A phenylalanine sits on a strand of the protein ApaG, offering a flat, greasy ring in a neighborhood of glutamates, a histidine and an arginine. This patch is the target for a 91-residue minibinder and the variants compared here. The structures and binding outcomes are all computed predictions, with no affinity measurements behind them.

The target sequence: METAVTHGIEVRAEAFFLEERSNPDEDEFVWSYHIEIINHGSHPVRLVSRHWTITNADGASEIVEGSGVVGKQPLLESGGQFEYSSAAPLDTPSGIMVGHYMIERGAEELLQVTIPPMSLDSPYEDRAYH

The starting binder: ESGMEYLFKRAEESSGKEARQLFNIQKALALLYMAARKMGDDKLVEEVLALMDKFRENPELTPEEIAKEIKEFVKNTPQLKQYEEEVKSIL

The predicted pose of the binder on its target:
């Protein structure tokens, strides 16, 4: 499990490979991931949007972004938290996810909150350099 | 829809503690599926898939009830004895 703290907001991330949902013969690889977001600050914050950069084993990157997470823009009171799960499909047996949330604090502050990098590893990865 | 696809969708539609529990359930089942495959035990692979299908076919089961059934399956499956502590730690 990875963690990062930005502006008093902690993000925890964990991922694991879903072999049963993957089809290596068709270059289909799937990970499940879980995110926990904790507001350690003294003021309420609202999750506005997400931004992911997902890079496969060939170095090809895809940006996935949108409003909220899992159809929600949760409001986190002081000490509040929110957790969700989702999936990351790749066309290679390994990769990495990096990203951030945009989080609103009060009427006038928009904060960029780091999501800790997640290594996406599988039993099918061949890390031979070439 | 496979049983693991069902559990994934249920986790994705959840939030908070339930999302964490369903994520951990998927992790435990993924571990057992990969263990059975590494052993080359086709009957055990089918038993793990059938367990996942049972959860899909009984959507009223709570995460706690699902976790209990997984632990009992491992306890009653001699080939999986070495995974019993890891499964308990995940769930």
């Amino acid at each position: 499990m990875e963690t990062a703290v930005t502006h008093g907001i902690e993000v925890r991330a964990e991922a694991f490979f879903l072999e049963e949902r993957s089809n290596p013969d068709e270059d289909e690889f799937v990970w499940s991931y879980h995110i926990e977001i904790i507001n350690h600050g003294s003021h309420p914050v609202r999750l506005v949007s997400r931004h992911w950069t997902i890079t496969n084993a060939d170095g090809a990157s895809e940006i996935v972004e949108g409003s909220g997470v899992v159809g929600k823009q949760p409001l986190l009171e002081s000490g509040g938290q929110f957790e969700y799960s989702s999936a990351a499909p790749l066309d290679t047996p390994s990769g990495i996810m990096v990203g951030h949330y945009m989080i609103e604090r009060g009427a006038e502050e928009l904060l960029q909150v780091t999501i800790p990098p997640m290594s996406l590893d599988s039993p099918y990865e061949d890390r031979a350099y070439h | 829809e496979s049983g693991m696809e069902y559990l994934f969708k249920r986790a994705e539609e959840s939030s908070g503690k339930e999302a964490r529990q369903l994520f951990n359930i998927q992790k435990a089942l993924a571990l057992l599926y990969m263990a059975a495959r590494k052993m080359g035990d086709d009957k055990l692979v089918e038993e793990v898939l059938a367990l996942m299908d049972k959860f899909r076919e009984n959507p009223e089961l709570t995460p706690e009830e699902i976790a209990k059934e997984i632990k009992e399956f491992v306890k009653n499956t001699p080939q999986l004895k070495q995974y019993e502590e890891e499964v308990k730690s995940i769930l």

That ring belongs to the target's Phe16, and the binder's second helix lies across it. The binder's first helix runs past the target's Arg21 and Ser86, while its third reaches the target's Glu20. Each round makes one or more swaps in the parent, the best design so far, and is judged against it.

## Round 1: Q26Y and L49N

Together, Q26Y and L49N are predicted to weaken binding greatly. In the parent, Gln26 on the second helix rests against the target's Phe16, and Leu49 on the third meets the target's Glu20. The variant cannot be placed reliably on ApaG. Tyrosine may crowd the ring, or asparagine may give up useful packing, but the two effects cannot be separated.

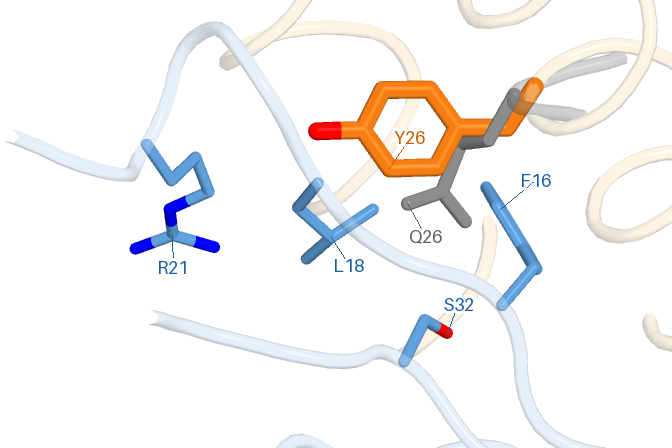
Q26Y, with the old side chain in gray, the new one in orange, and the target's Phe16, Leu18, Arg21 and Ser32 in blue. Here and below, any dashes link polar atoms that lie close in one sampled model; a bond that most other predictions lack is treated as absent in the text.

## Round 2: F8N

The first-helix swap F8N is expected to reduce affinity sharply. The binder's Phe8 lies against the target's Arg21, Ser86 and Ala87, and with asparagine there, no trustworthy binding arrangement emerges. A small polar amide probably cannot cover the surface that the ring does.

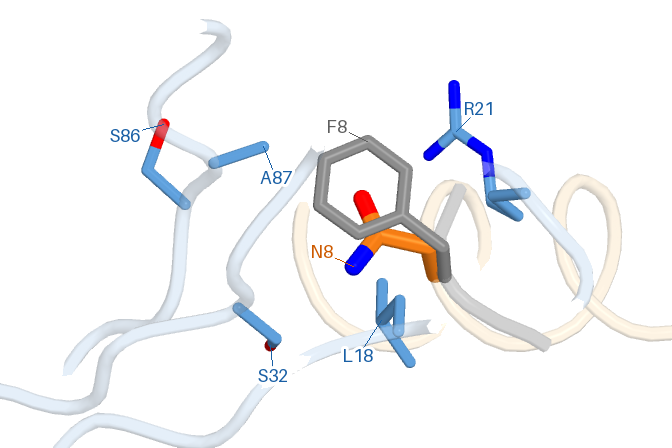
F8N, laid onto the parent's pose, near the target's Arg21, Ser86 and Ala87.

## Round 3: R20D

R20D, on the second helix, is predicted to destabilize the complex severely. The binder's Arg20 forms salt bridges with the target's Glu14 and Glu83, and both touches and hydrogen-bonds to its His34. The variant's placement is uncertain, but aspartate would plausibly turn attraction to those glutamates into repulsion.

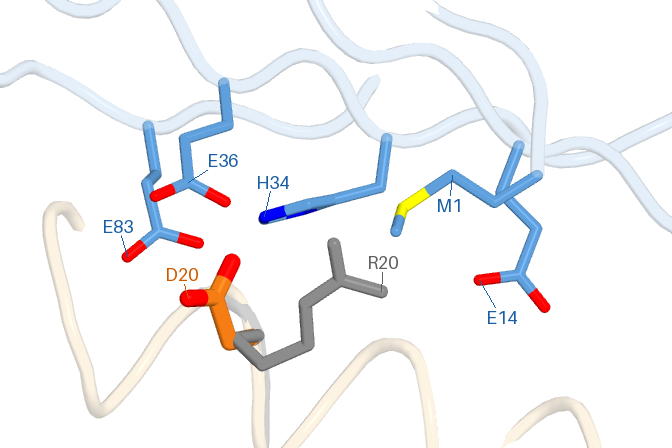
R20D, superimposed on the parent's pose, with the target's Glu14, His34 and Glu83.

## Round 4: A11H and F23T

Combining A11H with F23T is expected to reduce affinity by a wide margin. The binder's Ala11, on the first helix, only grazes the target's Ser85, whereas its Phe23, on the second, nestles among the target's Glu14, Phe16, Ser32, Tyr33 and His34. No dependable pose remains. Threonine likely leaves much of that space empty, though the bulkier histidine could also contribute.

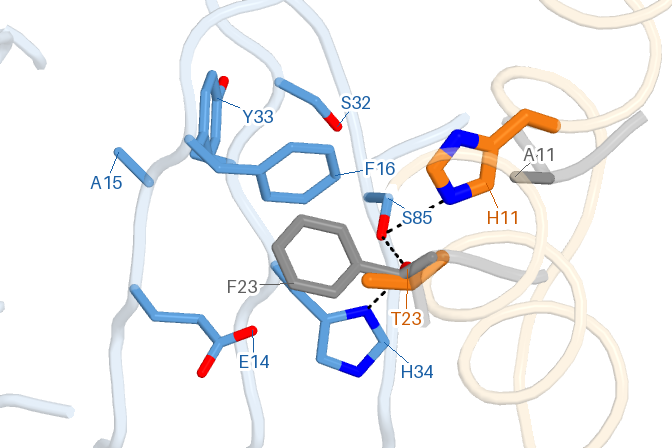
F23T and A11H, with target residues including Phe16, His34 and Ser85.

## Round 5: Q26I

On its own, Q26I is predicted to weaken binding. Isoleucine might seem a natural partner for the target's Phe16, which the binder's Gln26 touches, yet the variant has no convincing bound position. Its stiffer shape may fit less well, but the contacts do not settle the cause.

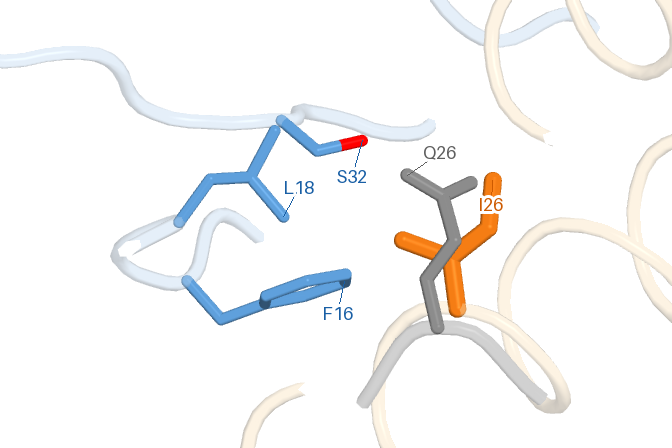
Q26I beside the target's Phe16, Leu18 and Ser32.

## Round 6: E12Q

With E12Q, predicted affinity falls steeply. The binder's Glu12, on the first helix, hydrogen-bonds to the target's Ser86. Glutamine has nearly the same shape but no charge, and is generally a weaker hydrogen-bond acceptor. That may matter here, although the variant's pose is too uncertain to tell.

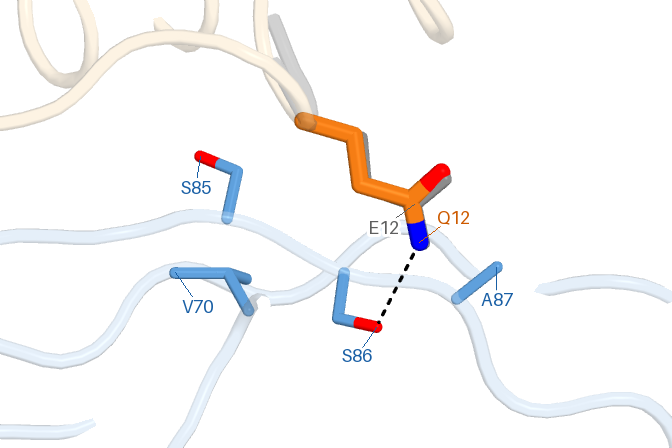
E12Q with the target's Val70, Ser85, Ser86 and Ala87.

## Round 7: R20K and F23K

The pair R20K and F23K is predicted to destabilize the complex greatly. In the parent, these positions both touch the target's Glu14 and His34, but neither lysine can be assigned reliable contacts. Lysine keeps arginine's charge without its flat, hydrogen-bonding tip, and it offers nothing like phenylalanine's ring. Either loss could be responsible.

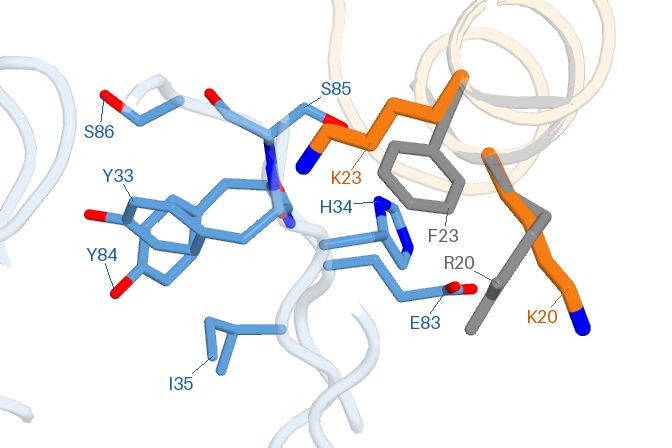
F23K and R20K, laid onto the parent's pose, with the target's Tyr33, His34, Glu83 and Ser85.

## Round 8: A19G and K27R

A19G and K27R, both on the second helix, are together expected to reduce affinity drastically. The binder's Ala19 skims the target's His34 and the strand from Glu83 to Ser85. Its Lys27 lies along the target's Phe16 and forms a salt bridge with Glu14. The variant finds no clear position. Glycine may loosen the helix, or arginine's broader tip may fit poorly.

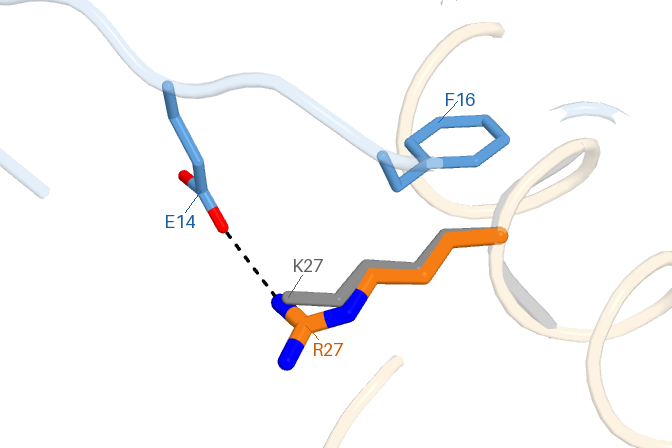
K27R next to the target's Glu14 and Phe16.

## Round 9: F23G

Much weaker binding is predicted for F23G. Glycine removes the binder side chain that sits among the target's Phe16, His34 and their neighbors, and the complex becomes poorly defined. This time position 23 changes alone, so its importance is clearer. Lost packing is the likely cause, perhaps compounded by a more flexible helix.

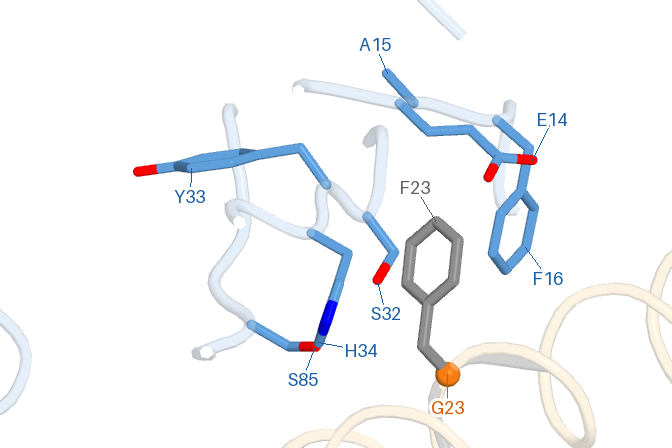
F23G, overlaid on the parent's pose, with the target's Glu14, Phe16, Ser32, Tyr33 and His34.

## Round 10: E5D

E5D, on the first helix, is predicted to strengthen binding. The binder's Glu5 simply leans on the target's Arg21, whereas Asp5 forms a salt bridge with it. The shorter side chain seems to position the same charge better, enough to outweigh its closeness to the target's negatively charged Glu20. This variant becomes the parent.

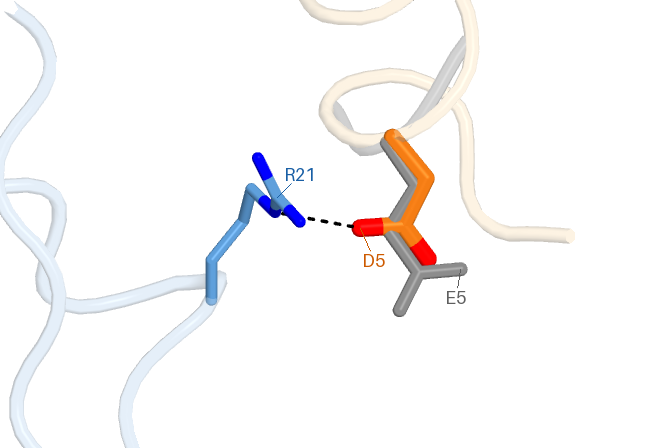
E5D beside the target's Arg21.

## Round 11: F8Q

In the new parent, F8Q is expected to reduce affinity dramatically. The swap removes the ring that covers the target's Arg21, Ser86 and Ala87, leaving no credible pose. Glutamine is longer than the asparagine tried earlier, yet both fare badly, suggesting that this spot needs a broad nonpolar surface.

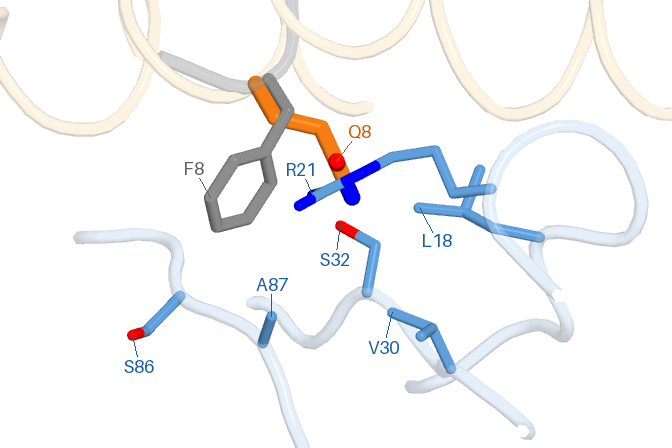
F8Q, placed on the parent's pose, near the target's Leu18, Arg21, Ser86 and Ala87.

## Round 12: S15T and L49K

Making S15T and L49K together is predicted to stabilize the complex. In the binder loop after the first helix, Ser15 hydrogen-bonds to the target's Lys72 and touches its Phe82. Thr15 gives up that bond and sits against both, perhaps helped by its extra methyl group.

Leu49 only brushes the target's Glu20 in this parent, and Lys49 makes no lasting contact, though its charge might suit the acidic surface nearby. Neither swap can take the credit alone, and both are carried forward.

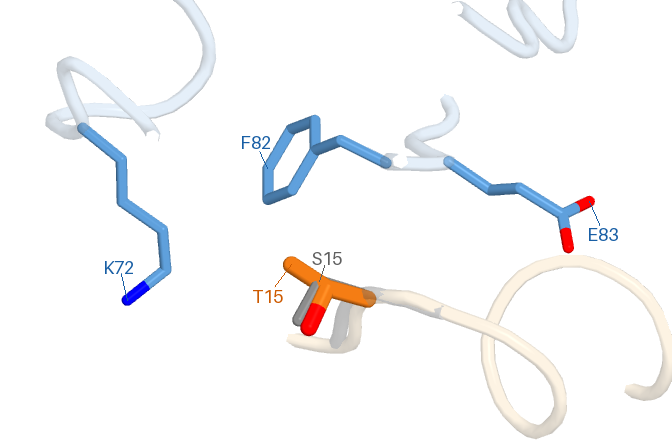
S15T with the target's Lys72, Phe82 and Glu83.

## Round 13: A30N

The second-helix swap A30N is expected to enhance affinity greatly. The binder's Ala30 touches only the target's Phe16. Asn30 keeps that contact, reaches the target's Leu18, and hydrogen-bonds to the backbone of its Phe17, Glu19 and Glu20. Elsewhere, the binder's Met52 now settles against that same Glu20.

An amide can both donate and accept hydrogen bonds, which probably suits this stretch of target backbone, where a strand gives way to a helix. Asn30 joins the parent.

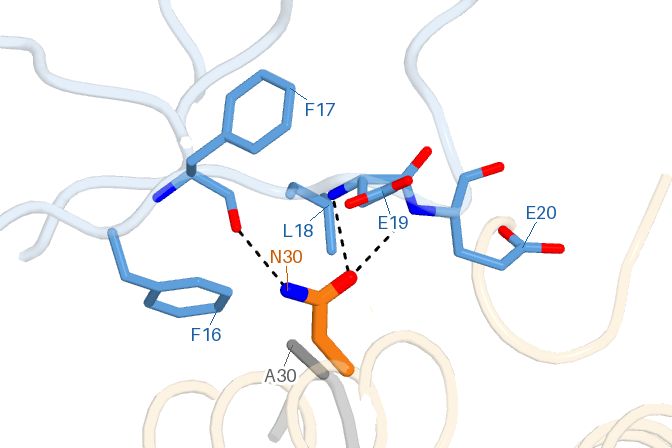
A30N alongside the target's Phe16, Phe17, Leu18, Glu19 and Glu20.

## Round 14: Q26V and M52S

Q26V with M52S leaves predicted binding essentially unchanged. Val26 touches the target's Phe16 as glutamine does, while Ser52, on the third helix, loses methionine's contact with the target's Glu20. The binder's Ser2 gains a hydrogen bond to that glutamate, and its Phe8 reaches the target's Leu18 and Ser32. Meanwhile, the binder's Met4 leaves the target's Leu18 and Arg21, and the binder's Glu12 loses its bond to the target's Ser86.

These shifts may cancel out, and the parent stays. Valine is branched like isoleucine, so branching alone seems unlikely to explain round 5.

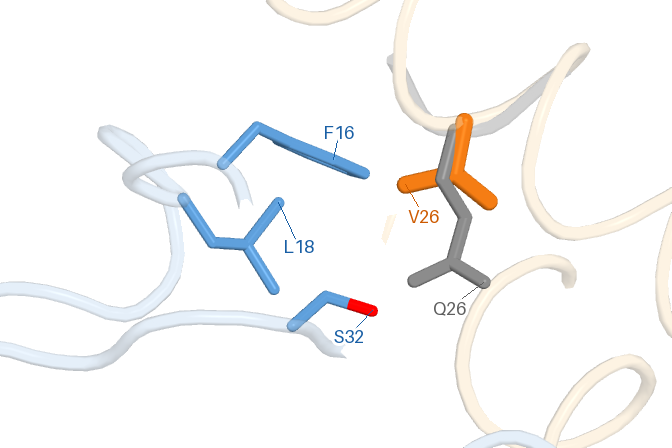
Q26V near the target's Phe16, Leu18 and Ser32.

## Round 15: A11D

A11D is predicted to destabilize the complex. The binder's Ala11 lightly touches the target's Ser85, while Asp11 has no steady partner. The binder's Asp5 and Phe8 both lose hold of the target's Arg21, and the binder's Met4 parts from the target's Glu20. The binder's Gln26 gains contact with the target's Leu18 and a hydrogen bond to Ser32, apparently too little to compensate. An unpaired charge may be nudging the first helix away, and the swap is dropped.

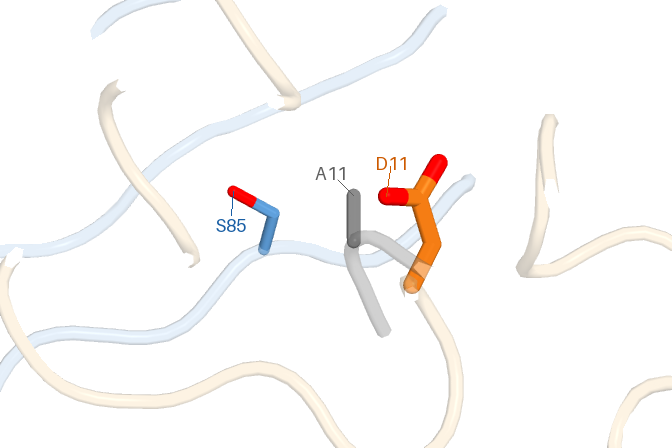
A11D beside the target's Ser85.

## Round 16: A19S

Affinity is expected to hold roughly steady with A19S. Where the binder's Ala19 makes only glancing contact, Ser19 hydrogen-bonds to the backbone and side chain of the target's Ser85. However, the binder's Arg20 loses its salt bridge to the target's Glu83. The trade looks about even, and the parent keeps alanine.

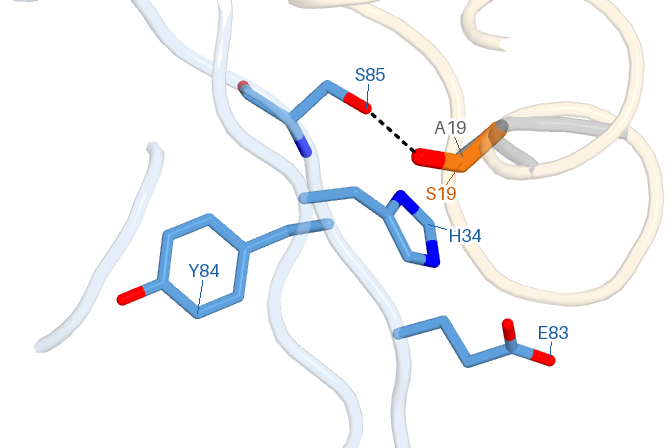
A19S with the target's His34, Glu83, Tyr84 and Ser85.

## What ApaG wants from a binder

The best design is the one from round 13. It carries E5D, S15T, A30N and L49K, and is predicted to bind far more strongly than the starting binder.

Its sequence: ESGMDYLFKRAEESTGKEARQLFNIQKALNLLYMAARKMGDDKLVEEVKALMDKFRENPELTPEEIAKEIKEFVKNTPQLKQYEEEVKSIL

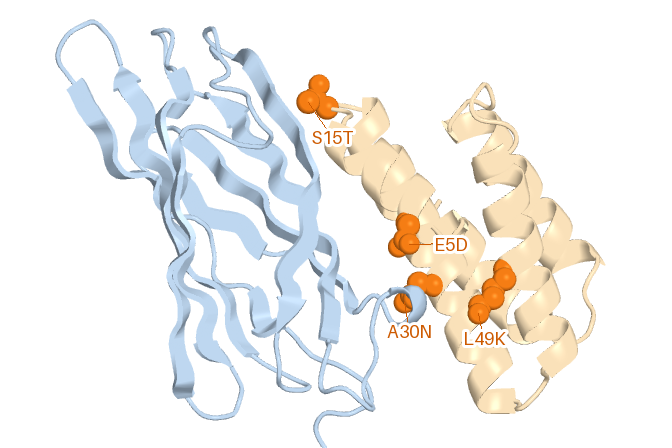
The whole final complex, with the target in pale blue, the binder in pale orange, and side chains that differ from the start as orange spheres.

The predictions favor aromatic anchors at binder positions 8 and 23, the first against the target's Arg21, Ser86 and Ala87, the second beside its Phe16 and His34. They also strongly favor a short amide at position 30, where asparagine can hydrogen-bond to the target backbone just beyond Phe16.

Around those anchors, the modelled interface matches charges. The binder's Arg20 pairs with the target's Glu14 and Glu83, and its Asp5 with the target's Arg21. The binder's Lys27 and Arg37 meet the target's Glu14 and Glu19 respectively, though neither is tested alone. Glutamate is preferred over glutamine at binder position 12, facing the target's Ser86, while Thr15 and Lys49 in the binder are supported only as a pair.

The predictions argue against trading either aromatic anchor for a small or polar residue, and against aspartate at binder positions 11 and 20. At position 26, none of the replacement variants improves on glutamine. A new hydrogen bond appears most useful when the contacts around it survive.